Scientist: The target is the Pseudomonas VirK protein: MKPCYAAALLAFSLPGLAHAGDALPTYSAITQALNTGESVAVVIDLGQCKSSIAGAEPSKTKGGKRIDAYRITPDGTLAFSDTHFSLDRDNKPIEQFIRYQIRSNGTATFSMTTLNVPGYQQVGSPVSYDCAVGKGLSFFTS

The starting minibinder is: MNIRALLEADDKVGFPLIIIDGKYLLLIYDIKGNEAVPMSSVPDVIAERDPEGKIAYITFTFEGKRYLATINLETKEITVREL

The two are predicted to dock like this:
Amino acid sequence: MKPCYAAALLAFSLPGLAHAGDALPTYSAITQALNTGESVAVVIDLGQCKSSIAGAEPSKTKGGKRIDAYRITPDGTLAFSDTHFSLDRDNKPIEQFIRYQIRSNGTATFSMTTLNVPGYQQVGSPVSYDCAVGKGLSFFTS
Amino acid sequence: MNIRALLEADDKVGFPLIIIDGKYLLLIYDIKGNEAVPMSSVPDVIAERDPEGKIAYITFTFEGKRYLATINLETKEITVREL
């Protein structure tokens, strides 16, 4: 007579663990996470931001990145930047220089300058978007 | 050697972009605190100012060579040269 064992199935749904980390819905939550050495990511949806160009159509730009190096200035501005190699509408190589500024009141600015390649000369004027934490720029532990 | 530099800044924070032979270095310059933080591994970053506080000097090492970024804080112009 062999006893039957009820094996406990430890079925973890691993796909559910690929969720974005905990939401960081405020400037204080973001800076506290960074100050404790947590990994933080920003998710960008420029369609929720206001373009510096009056009357412009909402941008369809979406994206994300992890925050690597950053600075918190004495006035509390969280600052970080990025570059992105891409092609313009004529398939010519460009470099996009992106800057993020998040203020202690939760307002934020996303700014972009386009440089040609290989000369790295500025093409057109910088474009900026007025965003906020939770409006166009969303932050998560990652 | 081909060196290009661009600075985007307000009165509180600057974003030096330095391009040396097609490789770019991103920095964050705290204007009020006179401190520079590299976005990537760029050793020996030191920020200084002239006595009147109108010119910032950022020295750094890249690929075994020393460079000087000079920033006019009034005009937001930046230049970079090898030391």

Colleague: All structures and binding changes here are computed predictions, not observations.

Scientist: Give me a call on the binder substitutions Pro16→Ile + Gly33→Glu: keep, cut, or indifferent?

Colleague: Keep; predicted binding improves greatly, making this the incumbent. Neither original residue holds a steady contact, whereas Ile16 grazes target Phe97 and the loop's Glu33 rests against target Pro74. Replacing proline may regularize the second strand, but either substitution could be responsible.

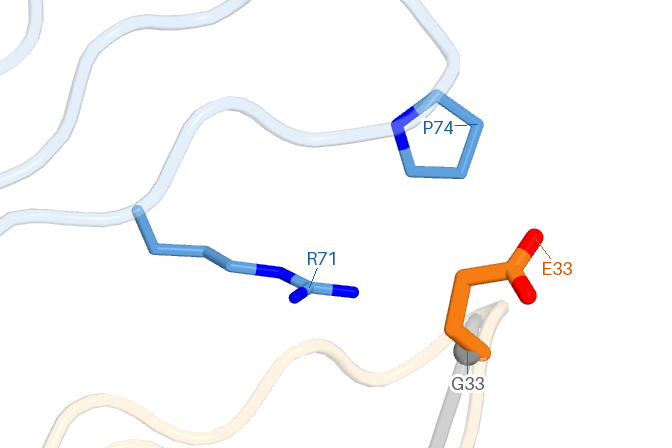
Gly33→Glu near target Arg71 and Pro74, with the old side chain gray, the new one orange and target residues blue. These views use one predicted model apiece and draw its polar contacts as dashes; the text follows the consensus of the predictions, so the two can differ.

Scientist: Is Ile16→Leu favourable or unfavourable?

Colleague: Unfavourable, by prediction. Both side chains only brush target Phe97, so contacts don't explain it. Perhaps beta-branched isoleucine suits the strand better.

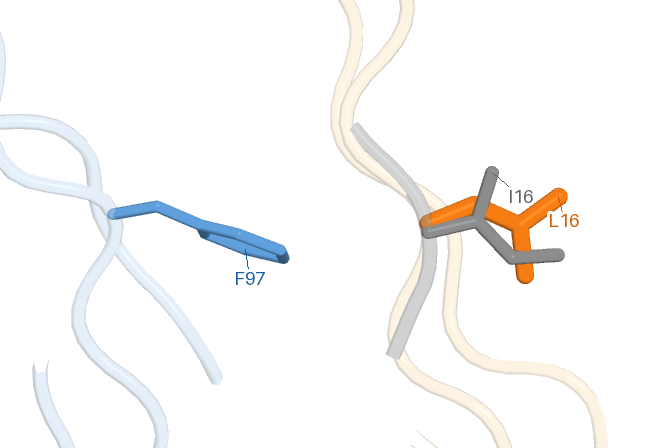
Ile16→Leu near target Phe97.

Scientist: Suppose I order Glu35→Asp + Val37→Leu. Does it bind better or worse than the incumbent?

Colleague: Worse; predicted binding drops. On the fourth strand, either acid forms a salt bridge with target Arg71, and position 37 still skims target Tyr70 and Arg71. These unchanged contacts leave the loss unexplained.

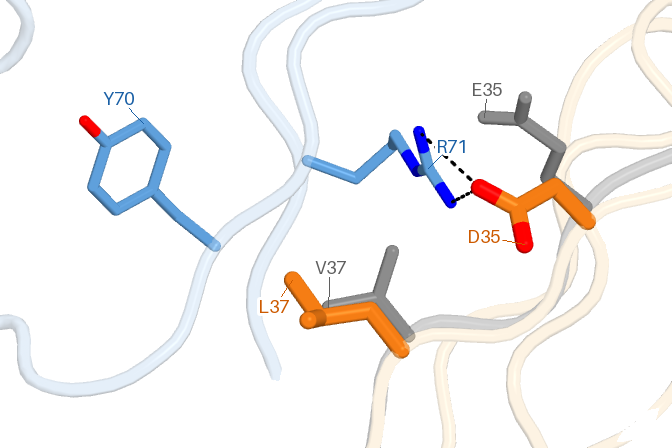
Glu35→Asp + Val37→Leu beside target Tyr70 and Arg71.

Scientist: Your verdict on Arg4→Lys + Leu26→Asn: tighter, looser, or the same?

Colleague: Tighter in the model, and both carry forward. Lys4 settles against target Tyr120, which arginine only grazes. On the third strand, Asn26 trades leucine's packing against target Asp82, Thr83 and Phe97 for a hydrogen bond to Thr83. Either new contact might account for the gain.

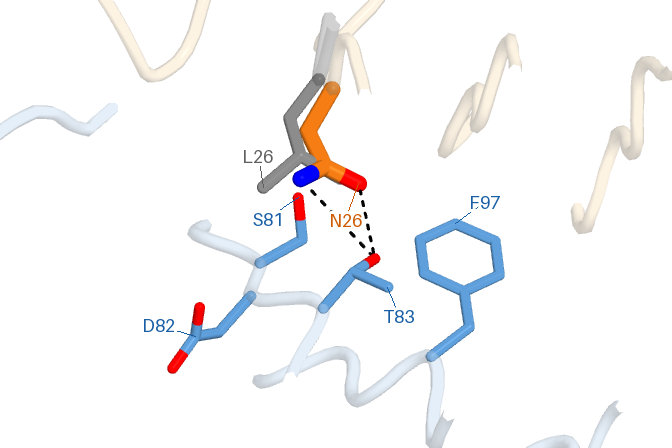
Leu26→Asn with target Ser81, Asp82, Thr83 and Phe97.

Scientist: Does Glu8→Ser + Ile28→Phe bind more tightly than the incumbent?

Colleague: No; predicted binding is far weaker, with no reliable placement on the target. In the incumbent, Glu8 meets target Arg99 and hydrogen-bonds to Thr113, while Ile28 fits against target Arg71, Ala79 and Phe80. Serine may be too short, phenylalanine too bulky, or both.

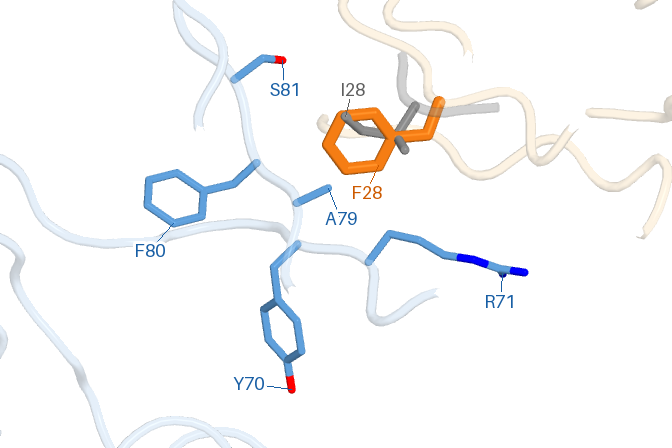
Ile28→Phe among target Tyr70, Arg71, Ala79, Phe80 and Ser81.

Scientist: Keep or cut Lys4→Ser?

Colleague: Cut; computed binding worsens sharply. This first-strand position still touches target Tyr120, though serine probably covers less of the ring. Elsewhere, binder Ile28 loses target Ala79, and binder Met39 loses target Tyr70 and Phe80.

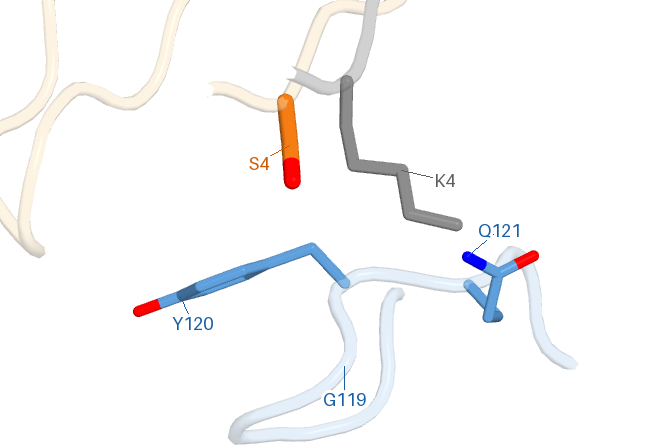
Lys4→Ser beside target Gly119, Tyr120 and Gln121.

Scientist: Is Asp30→Glu favourable for binding?

Colleague: It is predicted to be strongly unfavourable. This third-strand position retains its salt bridge to target Arg71 and its packing against Thr73. The longer acid may shift its neighbours, since binder Ile28 loses target Phe80 and binder Lys32 loses target Pro74.

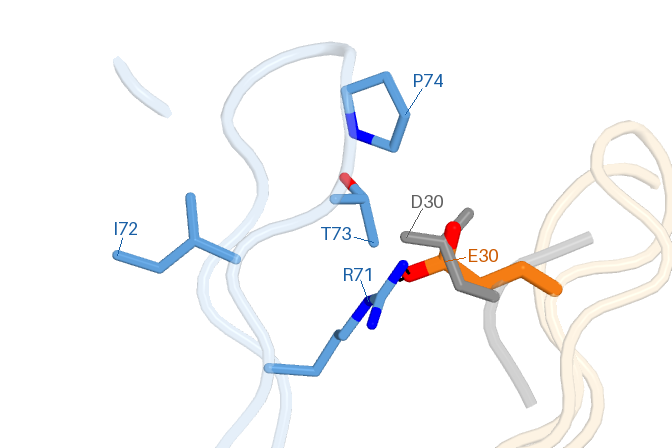
Asp30→Glu with target Arg71, Ile72, Thr73 and Pro74.

Scientist: Would Glu8→Asp + Met39→Ser be a better or worse order than the incumbent?

Colleague: Worse; expected binding falls. Asp8 gains a salt bridge to target Arg99 but lacks glutamate's hydrogen bond to Thr113. The loop's Met39 lies against target Ala69, Tyr70 and Phe80, while serine reaches only Ala69. Either shortening could be costly.

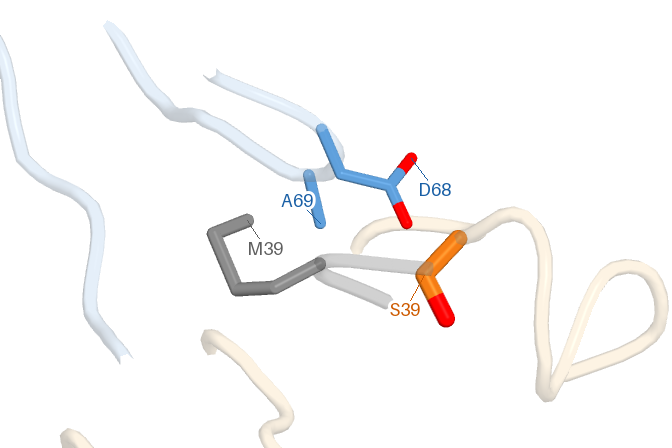
Met39→Ser near target Asp68 and Ala69, with the old binder laid onto the new pose.

Scientist: Tighter, looser, or the same for Phe15→Gln + Asp30→Leu?

Colleague: Far looser, the prediction says, and the bound arrangement is uncertain. The pair removes a second-strand ring that contacts target Ala79, Ser81, Arg99 and Gln101, along with a charge that pairs with target Arg71. This round cannot separate those losses.

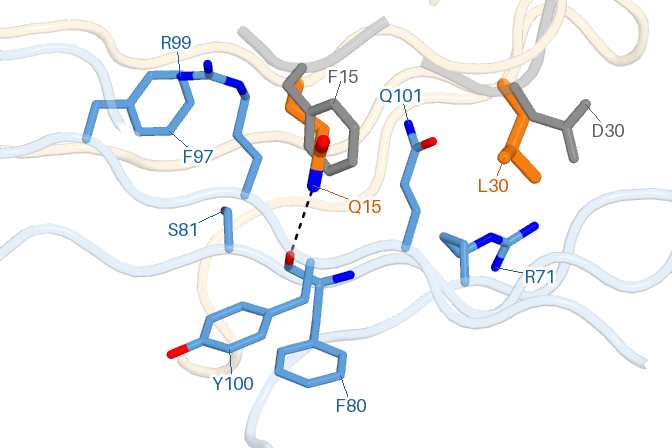
Phe15→Gln + Asp30→Leu with target residues including Arg71, Phe97, Arg99 and Gln101.

Scientist: Does Leu17→Ser tighten binding?

Colleague: No; modelled binding is much weaker, and no convincing complex emerges. Leu17, on the second strand, sits against target Thr83 and Phe97. Small, polar serine probably leaves that aromatic patch poorly covered.

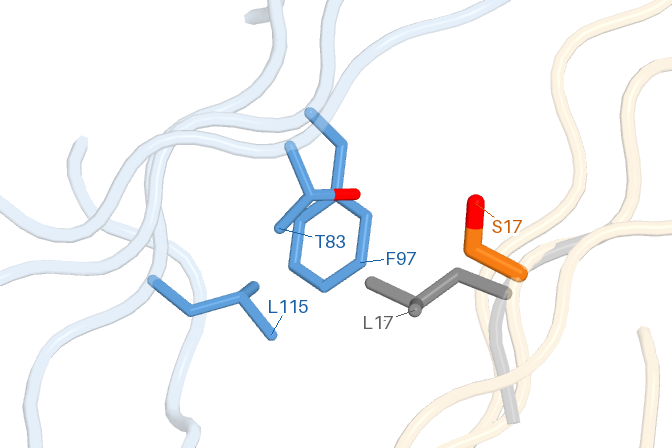
Leu17→Ser facing target Thr83, Phe97 and Leu115.

Scientist: What's your call on Glu33→Pro?

Colleague: Cut; predicted binding worsens greatly. Proline preserves the contact with target Pro74, but binder Glu35 loses its salt bridge to target Arg71. The rigid ring may reshape the loop and displace nearby residues.

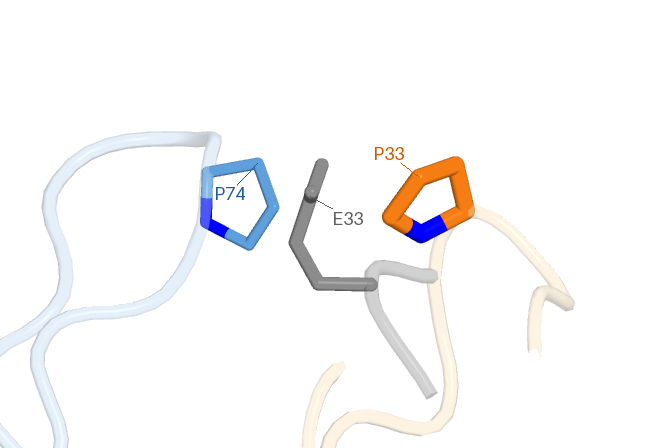
Glu33→Pro beside target Pro74, with the old binder laid onto the new pose.

Scientist: Favourable or unfavourable: Pro38→Ile?

Colleague: Very unfavourable in the model. Both residues, on the fourth strand, hardly reach target Ala69, so the effect may be indirect. Binder Met39, next door, loses its packing against target Tyr70.

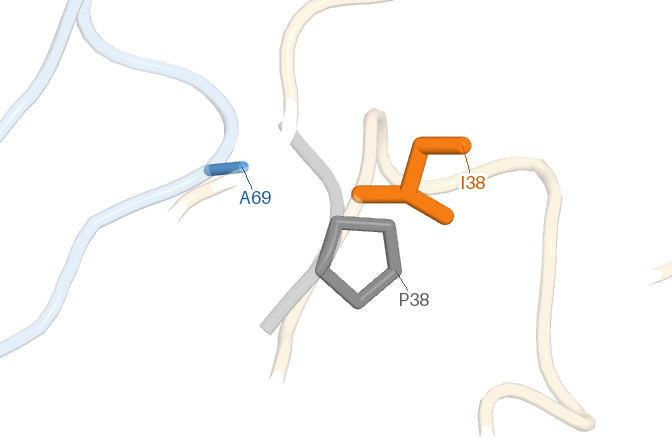
Pro38→Ile near target Ala69.

Scientist: If I order Val13→Ser + Leu17→Val, should I expect better or worse binding?

Colleague: Expect far worse, with no trustworthy docked structure. Val13 only skims target Thr73, Ala79 and Gln101, whereas Leu17 packs against target Thr83 and Phe97. Shortening leucine may hurt again, though serine at position 13 could also weaken the strand.

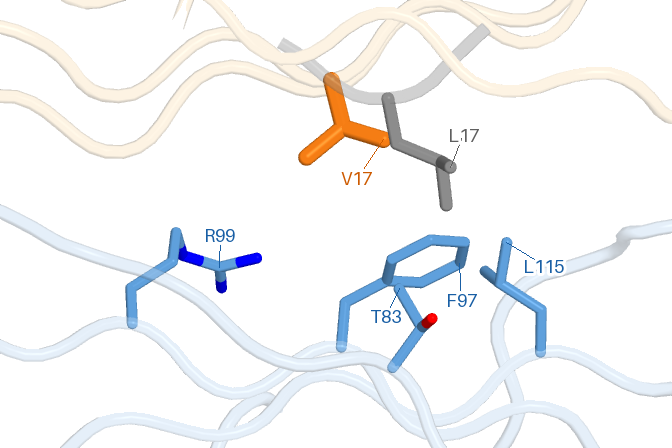
Leu17→Val with target Thr83, Phe97, Arg99 and Leu115.

Scientist: What's the verdict on Pro38→Gly?

Colleague: Tighter by prediction, and it becomes the incumbent. Glycine, like proline, scarcely touches target Ala69. Elsewhere, binder Leu6 and Glu8 gain target Phe97, and binder Lys12 forms a salt bridge with target Asp75. Those gains also appear in losing variants, so they are no sufficient explanation. Glycine may allow a backbone shape that proline and isoleucine resist.

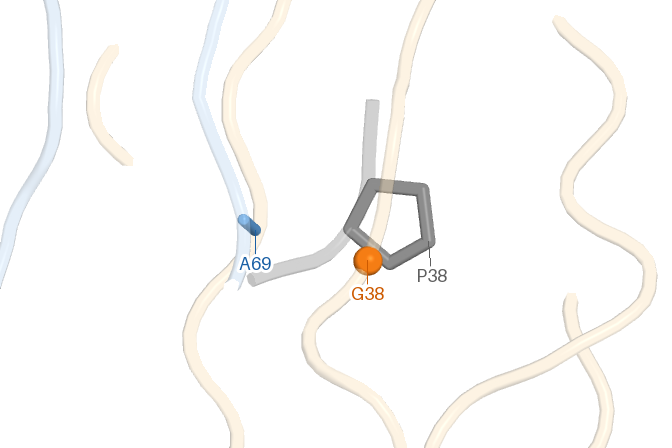
Pro38→Gly near target Ala69.

Scientist: Does Ile19→Leu + Glu35→Leu bind more tightly than this incumbent?

Colleague: No; computed binding is essentially unchanged, so neither carries forward. Position 19 still rests against target Tyr120. Leu35 retains packing against target Arg71 without the salt bridge, suggesting that this charge is dispensable, unless Leu19 compensates.

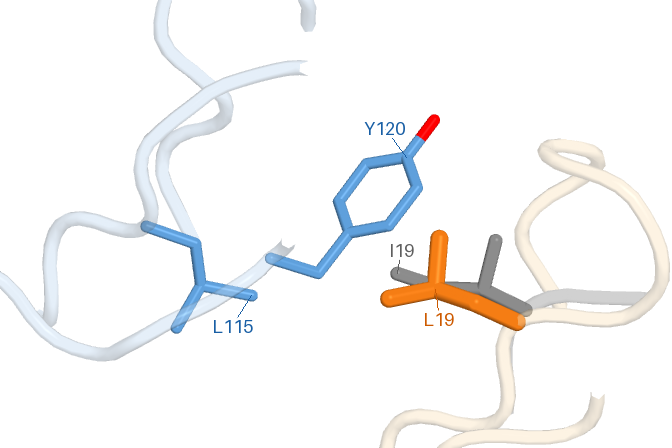
Ile19→Leu beside target Leu115 and Tyr120.

Scientist: Keep, cut, or indifferent on Phe15→Gln + Lys32→Ile?

Colleague: Cut; predicted binding worsens. Gln15 hydrogen-bonds to target Gln101 and the backbone of Phe80 and Tyr100, but of the ring's broad packing only the Arg99 contact remains. The loop's Ile32 meets target Pro74 more fully than lysine. The new bonds seemingly fail to replace the aromatic surface, although Ile32 could share the blame.

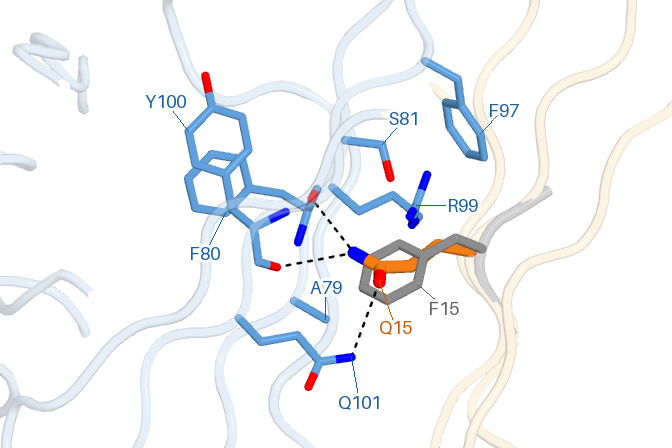
Phe15→Gln among target residues including Phe80, Phe97, Arg99, Tyr100 and Gln101.

Scientist: Is Tyr24→Ala + Asn26→Thr favourable or unfavourable?

Colleague: Neither; the prediction looks neutral, and the incumbent stays. Ala24 largely gives up tyrosine's packing against target Thr83 and Glu95. Binder Thr26 packs against target Thr83 and Phe97 in place of asparagine's hydrogen bond. These third-strand changes may offset each other, or both may matter little.

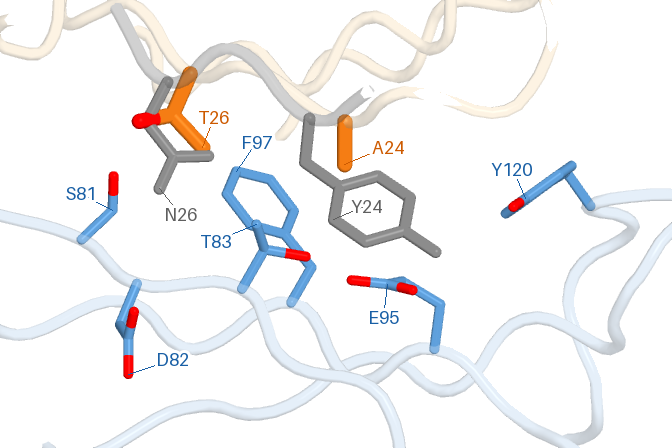
Tyr24→Ala + Asn26→Thr with target residues including Thr83, Glu95 and Phe97.

Scientist: I'm considering ordering Ile19→Tyr + Asp30→Gln. Better or worse?

Colleague: Far worse; modelled binding drops steeply. Tyr19 keeps contact with target Tyr120 and adds a hydrogen bond to Glu95. Binder Gln30 replaces the salt bridge to target Arg71 with a hydrogen bond. Lost charge is a plausible cause, but so is tyrosine's bulk.

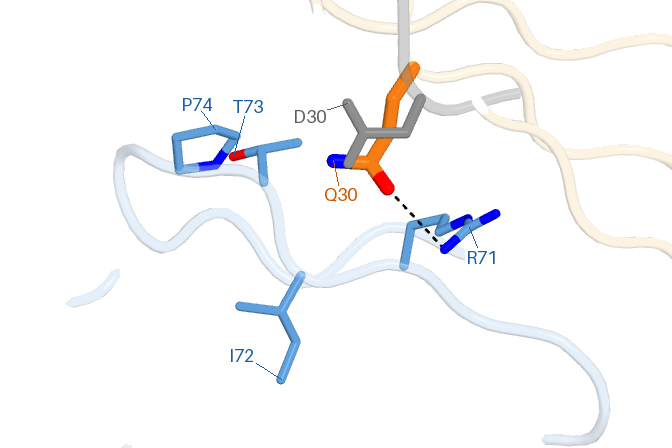
Asp30→Gln with target Arg71, Ile72, Thr73 and Pro74.

Scientist: Which design ranks best overall?

Colleague: The one carrying Arg4→Lys + Pro16→Ile + Leu26→Asn + Gly33→Glu + Pro38→Gly. It has a confidently modelled interface and is predicted to bind far better than the start: MNIKALLEADDKVGFILIIIDGKYLNLIYDIKENEAVGMSSVPDVIAERDPEGKIAYITFTFEGKRYLATINLETKEITVREL

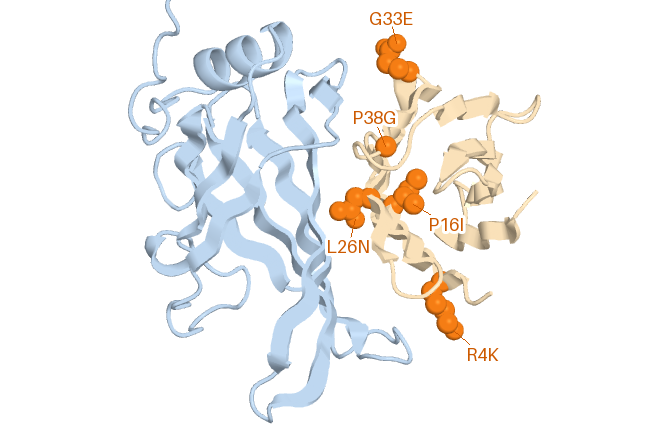
The whole final complex, with the target pale blue, the binder pale orange and side chains that differ from the start as orange spheres.

Scientist: So what does this target want from a binder?

Colleague: The predictions favour hydrophobic cover over the target's strands around Ala79, Phe80 and Phe97, supplied by binder Phe15, Leu17 and Ile28, although only Leu17 is tested alone. They also favour a short acid at binder position 30, paired with target Arg71, and lysine at position 4 against target Tyr120. Binder Ile16 and Gly38 seem to help through backbone shape, while positions 19, 24, 26 and 35 tolerate certain paired substitutions.

On the binder, the predictions argue against serine at 4 or 17, leucine at 16, a longer acid at 30, proline at 33 and isoleucine at 38. Paired substitutions also caution against removing the ring at 15 or the charge at 30, even when new hydrogen bonds appear.